User: How does a binder hold a site where charged side chains surround a patch of leucines and a phenylalanine? The target is a DUF2794 domain-containing protein from Pseudomonadota, and the binder is a nanobody.

Target: MNGRTVFFERPELDRLLRFYGRMVAAGEWRDYALDALPDRALFSVYRRTSEAPLFQIEKRPEEARKNGAYSVRAVDGRILRRGHELERVLAVLEPKRMRVVGD

Starting binder: EVQLLESGGGLVQPGGSLRLSCAASGFTFDDYDMSWVRQAPGKGPEWVSGIFDGPGMTYYARSVKGRFTISRDNSKNTLYLQMNSLRAEDTAVYYCARQPDLDFIVFNLEDFPYRGQGTLVTVSS

Predicted starting complex, target first:
């Protein structure tokens, strides 16, 4: 744990990086940035060389007692999901499930 | 006992490249996450990059993402940092550090239980 800033813990970071790797492999995301701030941790993802991230995954420990510590925010600033469990919050970013095309 | 010995620092021009090495001994290298942390003259320590145990995933601070590459060779008990496109602000003493054996990732130099003596990287014309 960071004594002066908030950052993701190892299980959280492991999940974020694995999720990111899948999305890069699928061609959806190109890069990421990690930030550790006094009140929150950010994992920002980018699709292009634009200055704005495509999405930001945020951890705010102070919100854990309310609507949940984790959120996903879109480029326009809108919160797409907030919750208590990182995996469930990340699900909002999953591509729509495709039917298994046998062939 | 745990020992970490950094090497490969030196003087390099802006835009140049340098490869740091860290020789590890006294513990099962494969089992630990590793990090590079740096400290610029007159500044506090700054975490640079990490790599998970085994042939693990890598991750980077915003300031170095895309320019630095962390890697490890578990057969040689060695951690590496390839530094490309160096800038004056990369000037610092670079420390090899072993992450704790817990479910935490530590980012402050004083929180690492084991780190080396550091190797100086100077980027200047």
């Amino acid at each position: 744990m960071n004594g002066r800033t908030v950052f993701f813990e190892r299980p959280e970071l492991d999940r974020l990086l694995r999720f990111y790797g899948r999305m890069v492999a699928a061609g959806e995301w190109r890069d990421y940035a990690l930030d550790a701030l006094p009140d929150r941790a950010l994992f920002s993802v980018y699709r292009r060389t634009s200055e704005a991230p495509l999405f930001q995954i945020e951890k705010r420990p102070e919100e854990a007692r309310k609507n949940g510590a984790y959120s996903v925010r879109a480029v326009d600033g809108r919160i797409l999901r907030r919750g208590h469990e990182l995996e469930r919050v990340l699900a909002v970013l999953e591509p729509k499930r495709m039917r298994v095309v046998g062939d | 006992e745990v020992q970490l010995l950094e090497s490969g620092g030196g003087l390099v021009q802006p835009g140049g490249s340098l490869r740091l090495s860290c020789a590890a001994s006294g513990f099962t290298f494969d089992d630990y996450d590793m990090s590079w942390v740096r400290q610029a003259p007159g500044k506090g320590p700054e975490w640079v990059s990490g790599i998970f145990d085994g042939p693990g995933m890598t991750y980077y601070a915003r300031s170095v993402k895309g320019r630095f590459t962390i890697s490890r060779d578990n057969s040689k008990n060695t951690l590496y940092l390839q530094m490309n496109s160096l800038r004056a602000e990369d000037t610092a003493v670079y420390y090899c550090a072993r992450q704790p054996d817990l479910d935490f990732i530590v980012f402050n130099l004083e929180d690492f239980p084991y780190r080396g003596q550091g190797t100086l990287v100077t980027v200047s014309s």

Advisor: It has to cover the oily surface while leaving nearby charges with partners or access to water. Every structure and binding effect here is inferred by computation, and none is measured. Numbering runs sequentially along each chain, without an antibody scheme.

The target offers a helix bearing R10, L13, D14, L17 and R18, a strand from D31 to D35, and a loop containing R4, T5 and F7. Each trial is compared with the incumbent, the best design so far.

User: Binder F104, in CDR3, only grazes target E9 and R10. Imagine a version differing only by F104T. How would its affinity compare?

Advisor: Predicted affinity is roughly unchanged, so the starting design stays. Threonine brushes target E9, and the ring it replaces apparently contributes little.

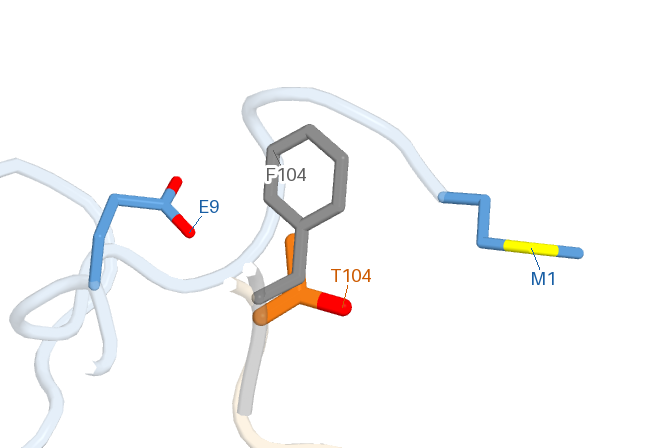
F104T near target M1 and E9, with the old side chain gray, the new one orange and target residues blue. Each close-up shows one of several predicted models, with close polar atoms joined by dashes; the description keeps to bonds found in a majority of the models.

User: In the binder's CDR2, D53 forms a salt bridge with target R10, and M57 lies against target D14, L17 and R18. Does D53A with M57I strengthen binding?

Advisor: No, predicted binding gets weaker, and the pair is dropped. The variant has no reliable placement on the target. The lost charge or the stiffer, branched isoleucine could be responsible.

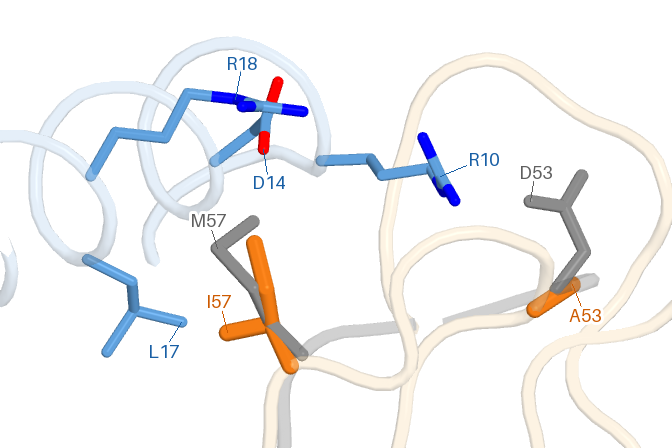
M57I and D53A with target R10, D14, L17 and R18.

User: Binder P55 in CDR2 has no steady contact, while F107 in CDR3 rests on target F7. Would P55T with F107V bind weaker than the incumbent, or stronger?

Advisor: Stronger, the prediction says, and this becomes the incumbent. Threonine brushes target R18, and valine keeps the contact with target F7. The binder's framework W47 now reaches F7 too, and its I105 meets target E9. A smaller residue at 107 may let the surfaces settle closer, though replacing proline could also help by relaxing CDR2.

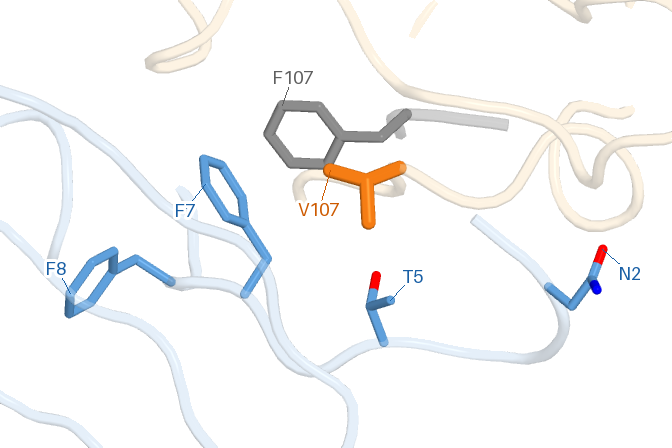
F107V with target N2, T5, F7 and F8.

User: Binder Y59, in CDR2, sits against target F7, L13, L17 and L34, and binder D53 still pairs with target R10. Is binding lost with D53Y and Y59N?

Advisor: Yes, predicted binding declines sharply, and no dependable pose emerges. Small, polar asparagine probably cannot cover that hydrophobic patch, although the added bulk at 53 may also hurt.

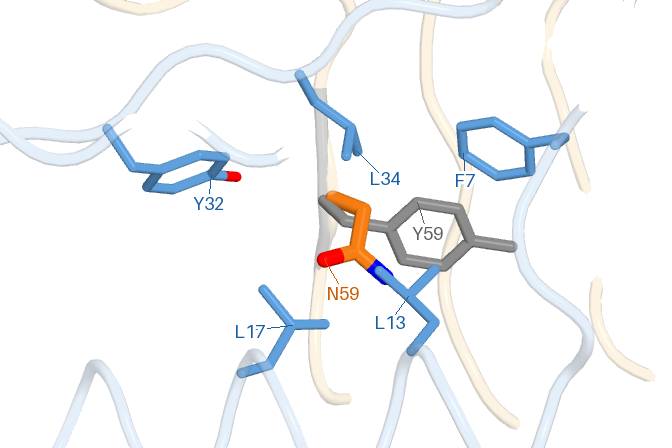
Y59N, laid onto the earlier design's pose, with target F7, L13, L17, Y32 and L34.

User: Binder N108, in CDR3, leans on target R4 and hydrogen-bonds to the backbone of target T5. Where does N108L land relative to the incumbent?

Advisor: Below it in predicted binding. Leucine only skims target T5, and binder D111 loses its salt bridge to target R4. Leucine's side chain cannot hydrogen-bond, which suggests that a polar link here helps hold the target's loop.

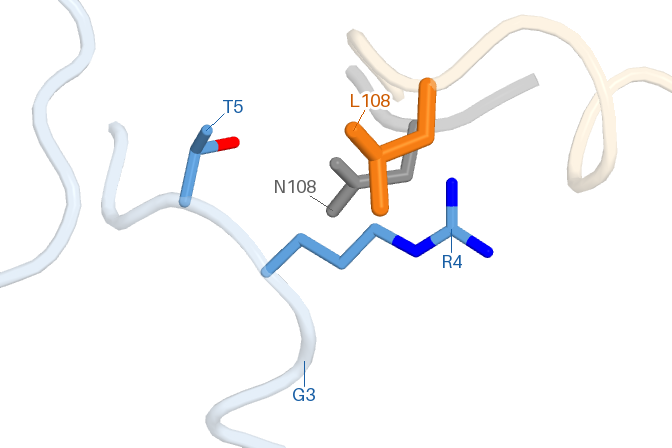
N108L with target G3, R4 and T5.

User: Binder Y59 covers the hydrophobic patch, while D103 in CDR3 touches target P11 and makes a backbone-to-backbone hydrogen bond with target R10. Does Y59R with D103N bind less or more avidly?

Advisor: Far less avidly, as modelled, and its position on the target is uncertain. Putting arginine's charge among leucines is a plausible cost, but the effect of neutralizing 103 cannot be separated from it.

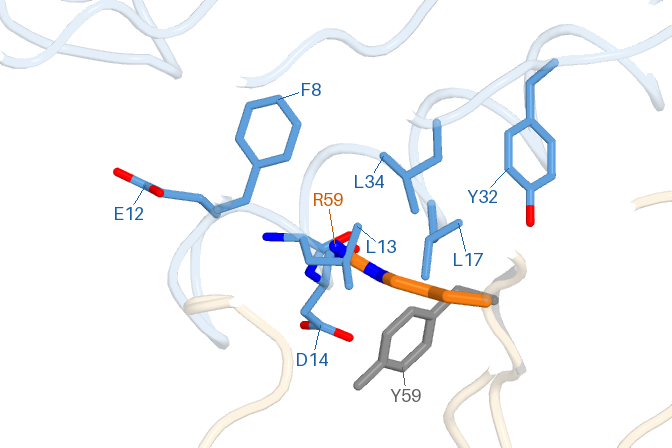
Y59R, laid onto the earlier design's pose, with target residues including L13, D14, L17 and L34.

User: Binder D33, in CDR1, lies against target R10 in a salt bridge, and binder V107 contacts target F7. Imagine D33V together with V107Y. How would affinity compare?

Advisor: It is predicted to be much lower, with no trustworthy pose. Valine cannot pair with arginine's charge, and tyrosine returns a large ring to 107. Either could disturb the fit.

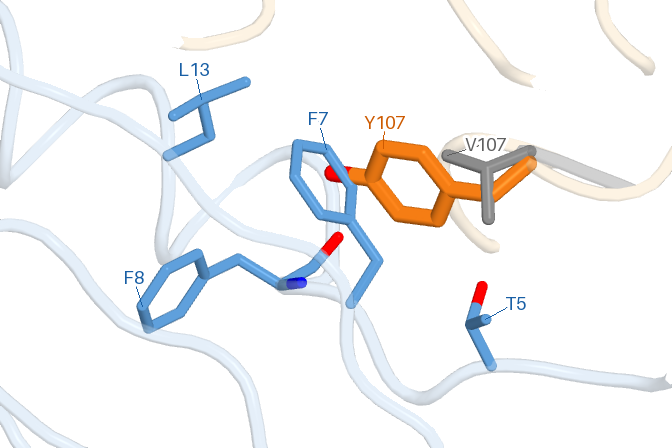
V107Y, laid onto the earlier design's pose, with target T5, F7, F8 and L13.

User: Binder L102, in CDR3, just reaches target R10, and binder Y59 rests on the hydrophobic patch. Does Y59Q with L102Y strengthen binding?

Advisor: No, computed binding gets much weaker, and the binder cannot be placed reliably. Glutamine lacks tyrosine's broad, flat face, a likely handicap, though a ring at 102 might also crowd target R10.

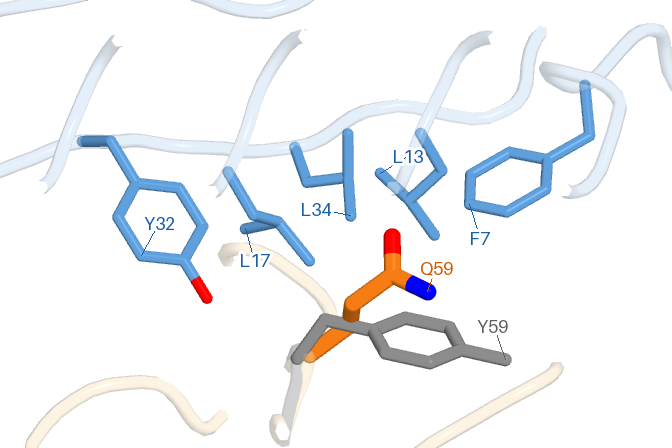
Y59Q, laid onto the earlier design's pose, with target F7, L13, L17, Y32 and L34.

User: Binder D53 holds target R10 by charge, and binder D103 holds it through the backbone while touching target P11. Would D53S with D103L bind weaker or stronger?

Advisor: Weaker is the prediction. Serine hardly reaches target R10, and leucine only grazes target F7 and E9, with the backbone bond gone. Binder I105 also loses target E9, R10 and L13. Since leucine has the same backbone groups as aspartate, these losses suggest that CDR3 has shifted.

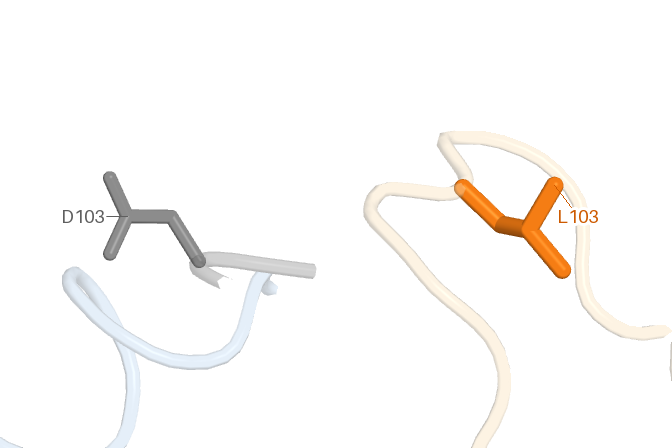
D103L, with the old binder laid onto the new pose and no target residue close enough to draw.

User: Binder D53 has its salt bridge to target R10, and binder F104 skims target E9 and R10. Where does D53Q with F104T land?

Advisor: Above the incumbent in predicted binding, so both edits carry forward. Glutamine lightly touches target R10, threonine keeps the same faint contacts, and binder L102 now settles against that arginine. The salt bridge from 53 is therefore dispensable here. F104T alone is neutral in the starting design, which hints at glutamine or the combination, perhaps through better packing around the arginine.

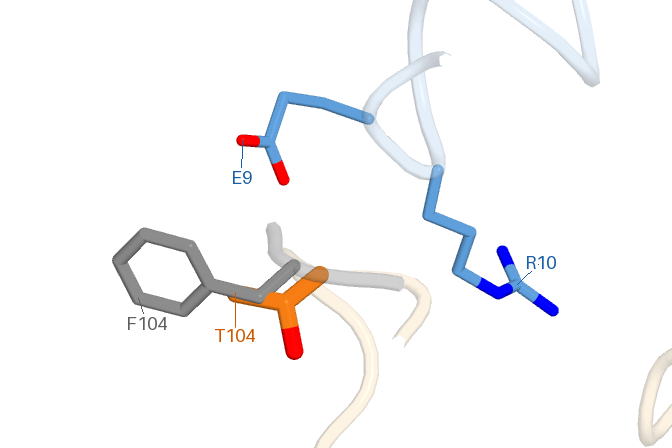
F104T with target E9 and R10.

User: In this incumbent, binder Y59 contacts target L13, L17 and L34. Is binding lost with Y59F?

Advisor: Yes, predicted binding declines steeply. Phenylalanine meets the same leucines, yet binder L102 loses target R10 and binder E110 loses its salt bridge to target R4. Only a hydroxyl has been removed, so it appears to matter, but the local contacts do not explain why.

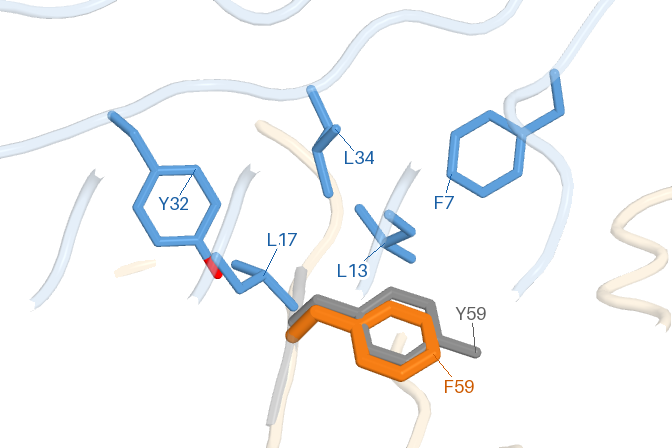
Y59F with target F7, L13, L17, Y32 and L34.

User: Binder M57 lies on target L17 and R18, while binder N108 now only brushes target G3, R4 and T5. Does M57F with N108G bind less or more avidly?

Advisor: Much less avidly, by prediction, and without a settled pose. A rigid ring may fit the target's helix less well than flexible methionine, and glycine may loosen CDR3. Their shares of the loss are unknown.

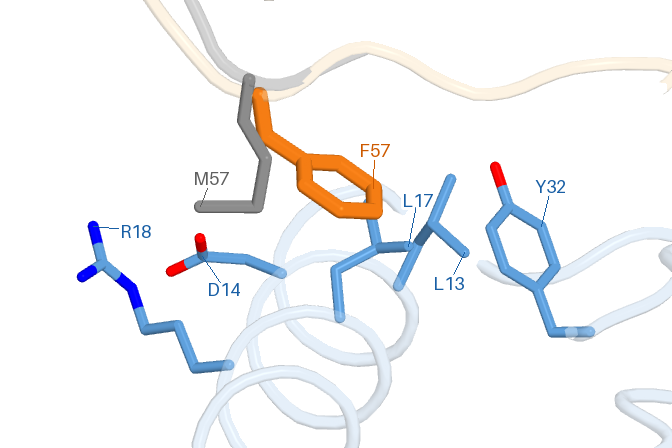
M57F, laid onto the earlier design's pose, with target L13, D14, L17, R18 and Y32.

User: Binder F52, in CDR2, presses on target R10 and D14, and binder Y59 on the target's leucines. Imagine F52W with Y59M. How would affinity compare?

Advisor: Expected affinity is far lower, and the new contacts cannot be assigned with confidence. Both positions remain hydrophobic, so oiliness alone seems insufficient. Tryptophan may be too large, or methionine a poor substitute for the phenol.

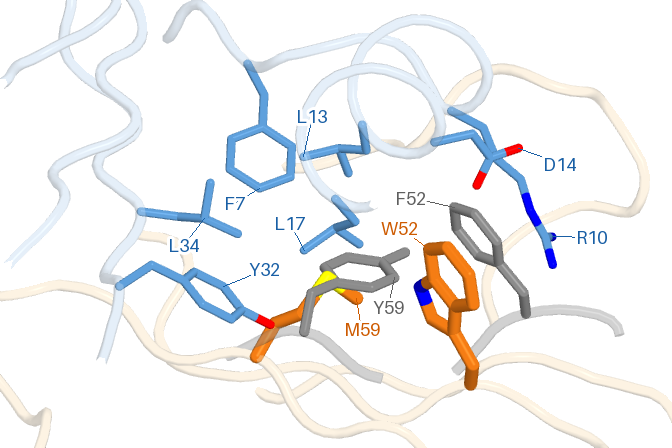
F52W and Y59M with target residues including R10, L13, D14, L17 and L34.

User: Binder N108 makes only glancing contact with target G3, R4 and T5. Does N108H strengthen binding?

Advisor: Yes, it strengthens predicted binding and joins the incumbent. Histidine lies against target R4 and T5, hydrogen-bonding to both the backbone and the side chain of T5. Its ring offers a flat surface along with polar nitrogens, a combination that leucine lacks and that probably suits this loop.

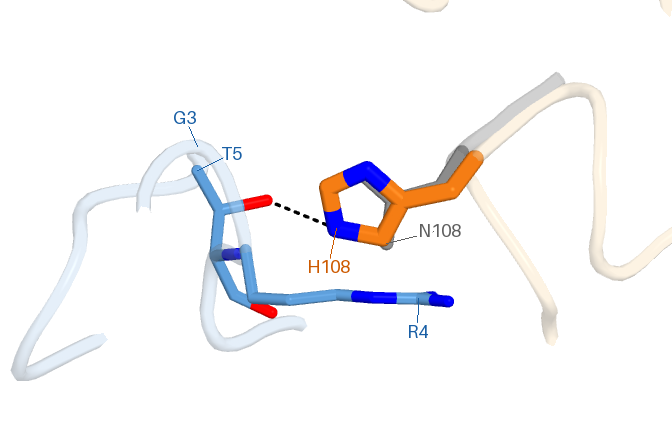
N108H with target G3, R4 and T5.

User: Binder D33 forms a salt bridge with target R10, and binder E110, in CDR3, forms one with target R4. Would D33Q with E110R bind weaker or stronger?

Advisor: Much weaker, according to the prediction, with no clear pose. One edit neutralizes an arginine's partner, and the other puts a positive charge near an arginine. Lost charge complementarity is the likely cause, though neither edit is isolated.

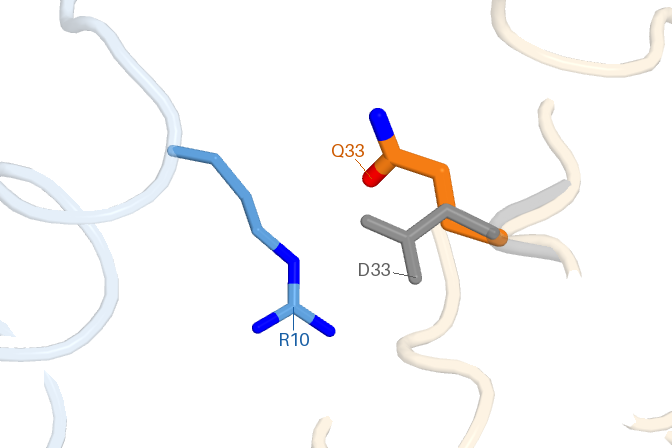
D33Q, laid onto the earlier design's pose, with target R10.

User: Binder D33 and L102 both lie against target R10, with D33 supplying the salt bridge. Is binding lost with D33S and L102D?

Advisor: Yes, modelled binding falls a long way. Serine hydrogen-bonds to target R10, and the new aspartate makes a backbone hydrogen bond with it, but neither forms a salt bridge. Binder F52 gains target L13, while binder W47 loses target F7 and binder H108 loses target R4 and its bond to the T5 backbone. An acid at 102 apparently cannot replace the original arrangement.

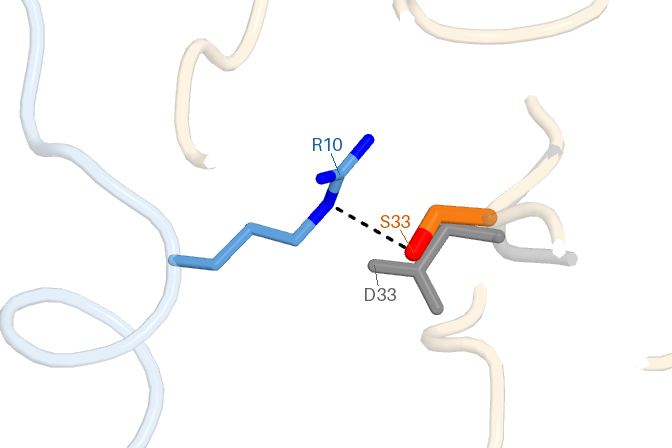
D33S with target R10.

User: Binder H108 rests on target R4 and T5 and hydrogen-bonds to the latter. Where does H108Q land?

Advisor: Far below the incumbent in predicted binding. Glutamine still touches target R4, but bonds to the backbone of target G3 instead of T5, and binder E110 loses its salt bridge to R4. Polarity alone seems inadequate, and histidine's geometry probably matters.

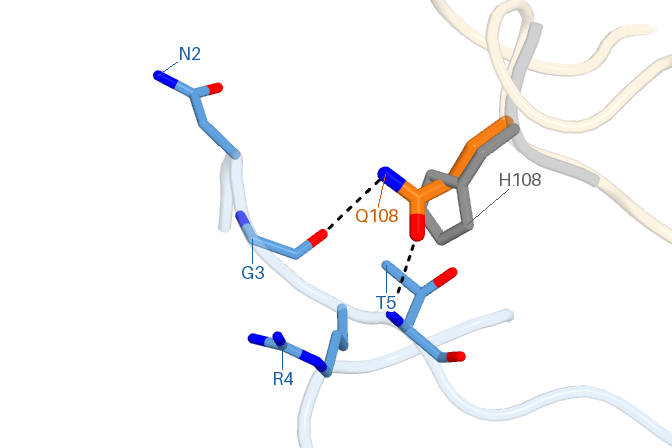
H108Q with target N2, G3, R4 and T5.

User: Binder Y59 now contacts target F7, L13, L17 and L34, and binder D103 keeps its backbone bond to target R10. On this incumbent, does Y59R with D103N bind less or more avidly?

Advisor: Far less avidly in the prediction, again with no reliable pose. The intervening edits do not rescue this pair, and charge in the hydrophobic patch remains a plausible, unproven explanation.

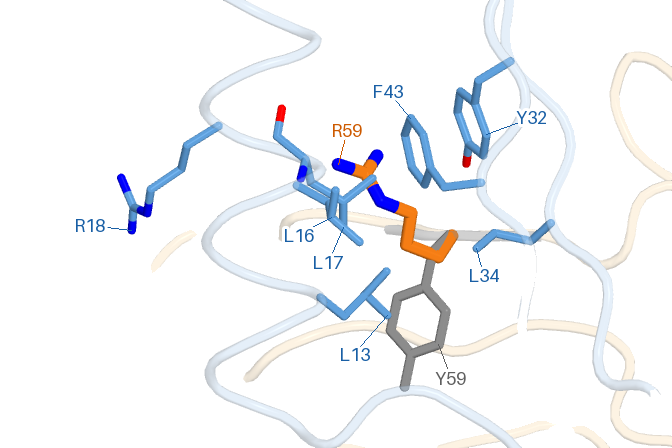
Y59R, laid onto the earlier design's pose, with target residues including L13, L17, Y32 and L34.

User: Which design ranks best overall?

Advisor: The one carrying D53Q, P55T, F104T, F107V and N108H. It is predicted to bind far better than the start, with a confidently modelled interface.

Its sequence: EVQLLESGGGLVQPGGSLRLSCAASGFTFDDYDMSWVRQAPGKGPEWVSGIFQGTGMTYYARSVKGRFTISRDNSKNTLYLQMNSLRAEDTAVYYCARQPDLDTIVVHLEDFPYRGQGTLVTVSS

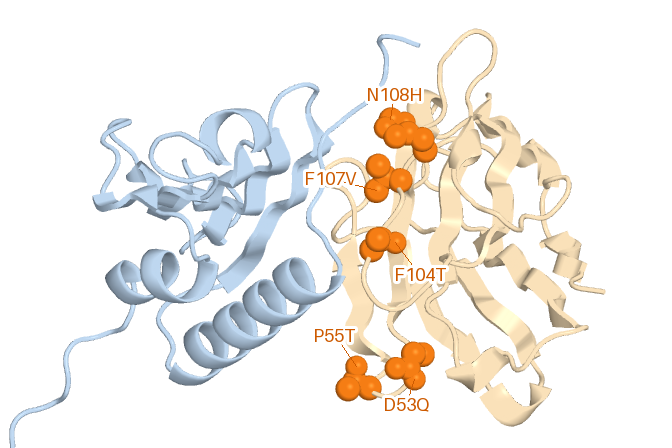
The whole final complex, with the target pale blue, the binder pale orange and side chains that differ from the start as orange spheres.

User: What does this target want from a binder?

Advisor: The predictions favor tyrosine at binder position 59, over target F7, L13, L17 and L34. Every variant replacing it fares far worse, although only Y59F tests it alone. Binder W47, I105 and a compact V107 also cover target F7, while flexible M57 lies along the target's helix.

Around target R10, they favor an acid at binder 33, nonpolar packing from F52 and L102, and the backbone bond from D103. Binder 53 needs no charge, and 104 needs no ring. At the target's R4 and T5, they favor histidine at binder 108, with binder E110 and D111 pairing with the arginine.

The binder's framework holds the target's strand, with Y60 bonding to target Y32, R62 pairing with target D35 and K65 with target D31, though no trial tests these. The predictions argue against leucine or glutamine at 108 and, less directly because the edits come in pairs, against removing the acids at 33 and 110 or adding bulk at 52, 57, 102 and 107.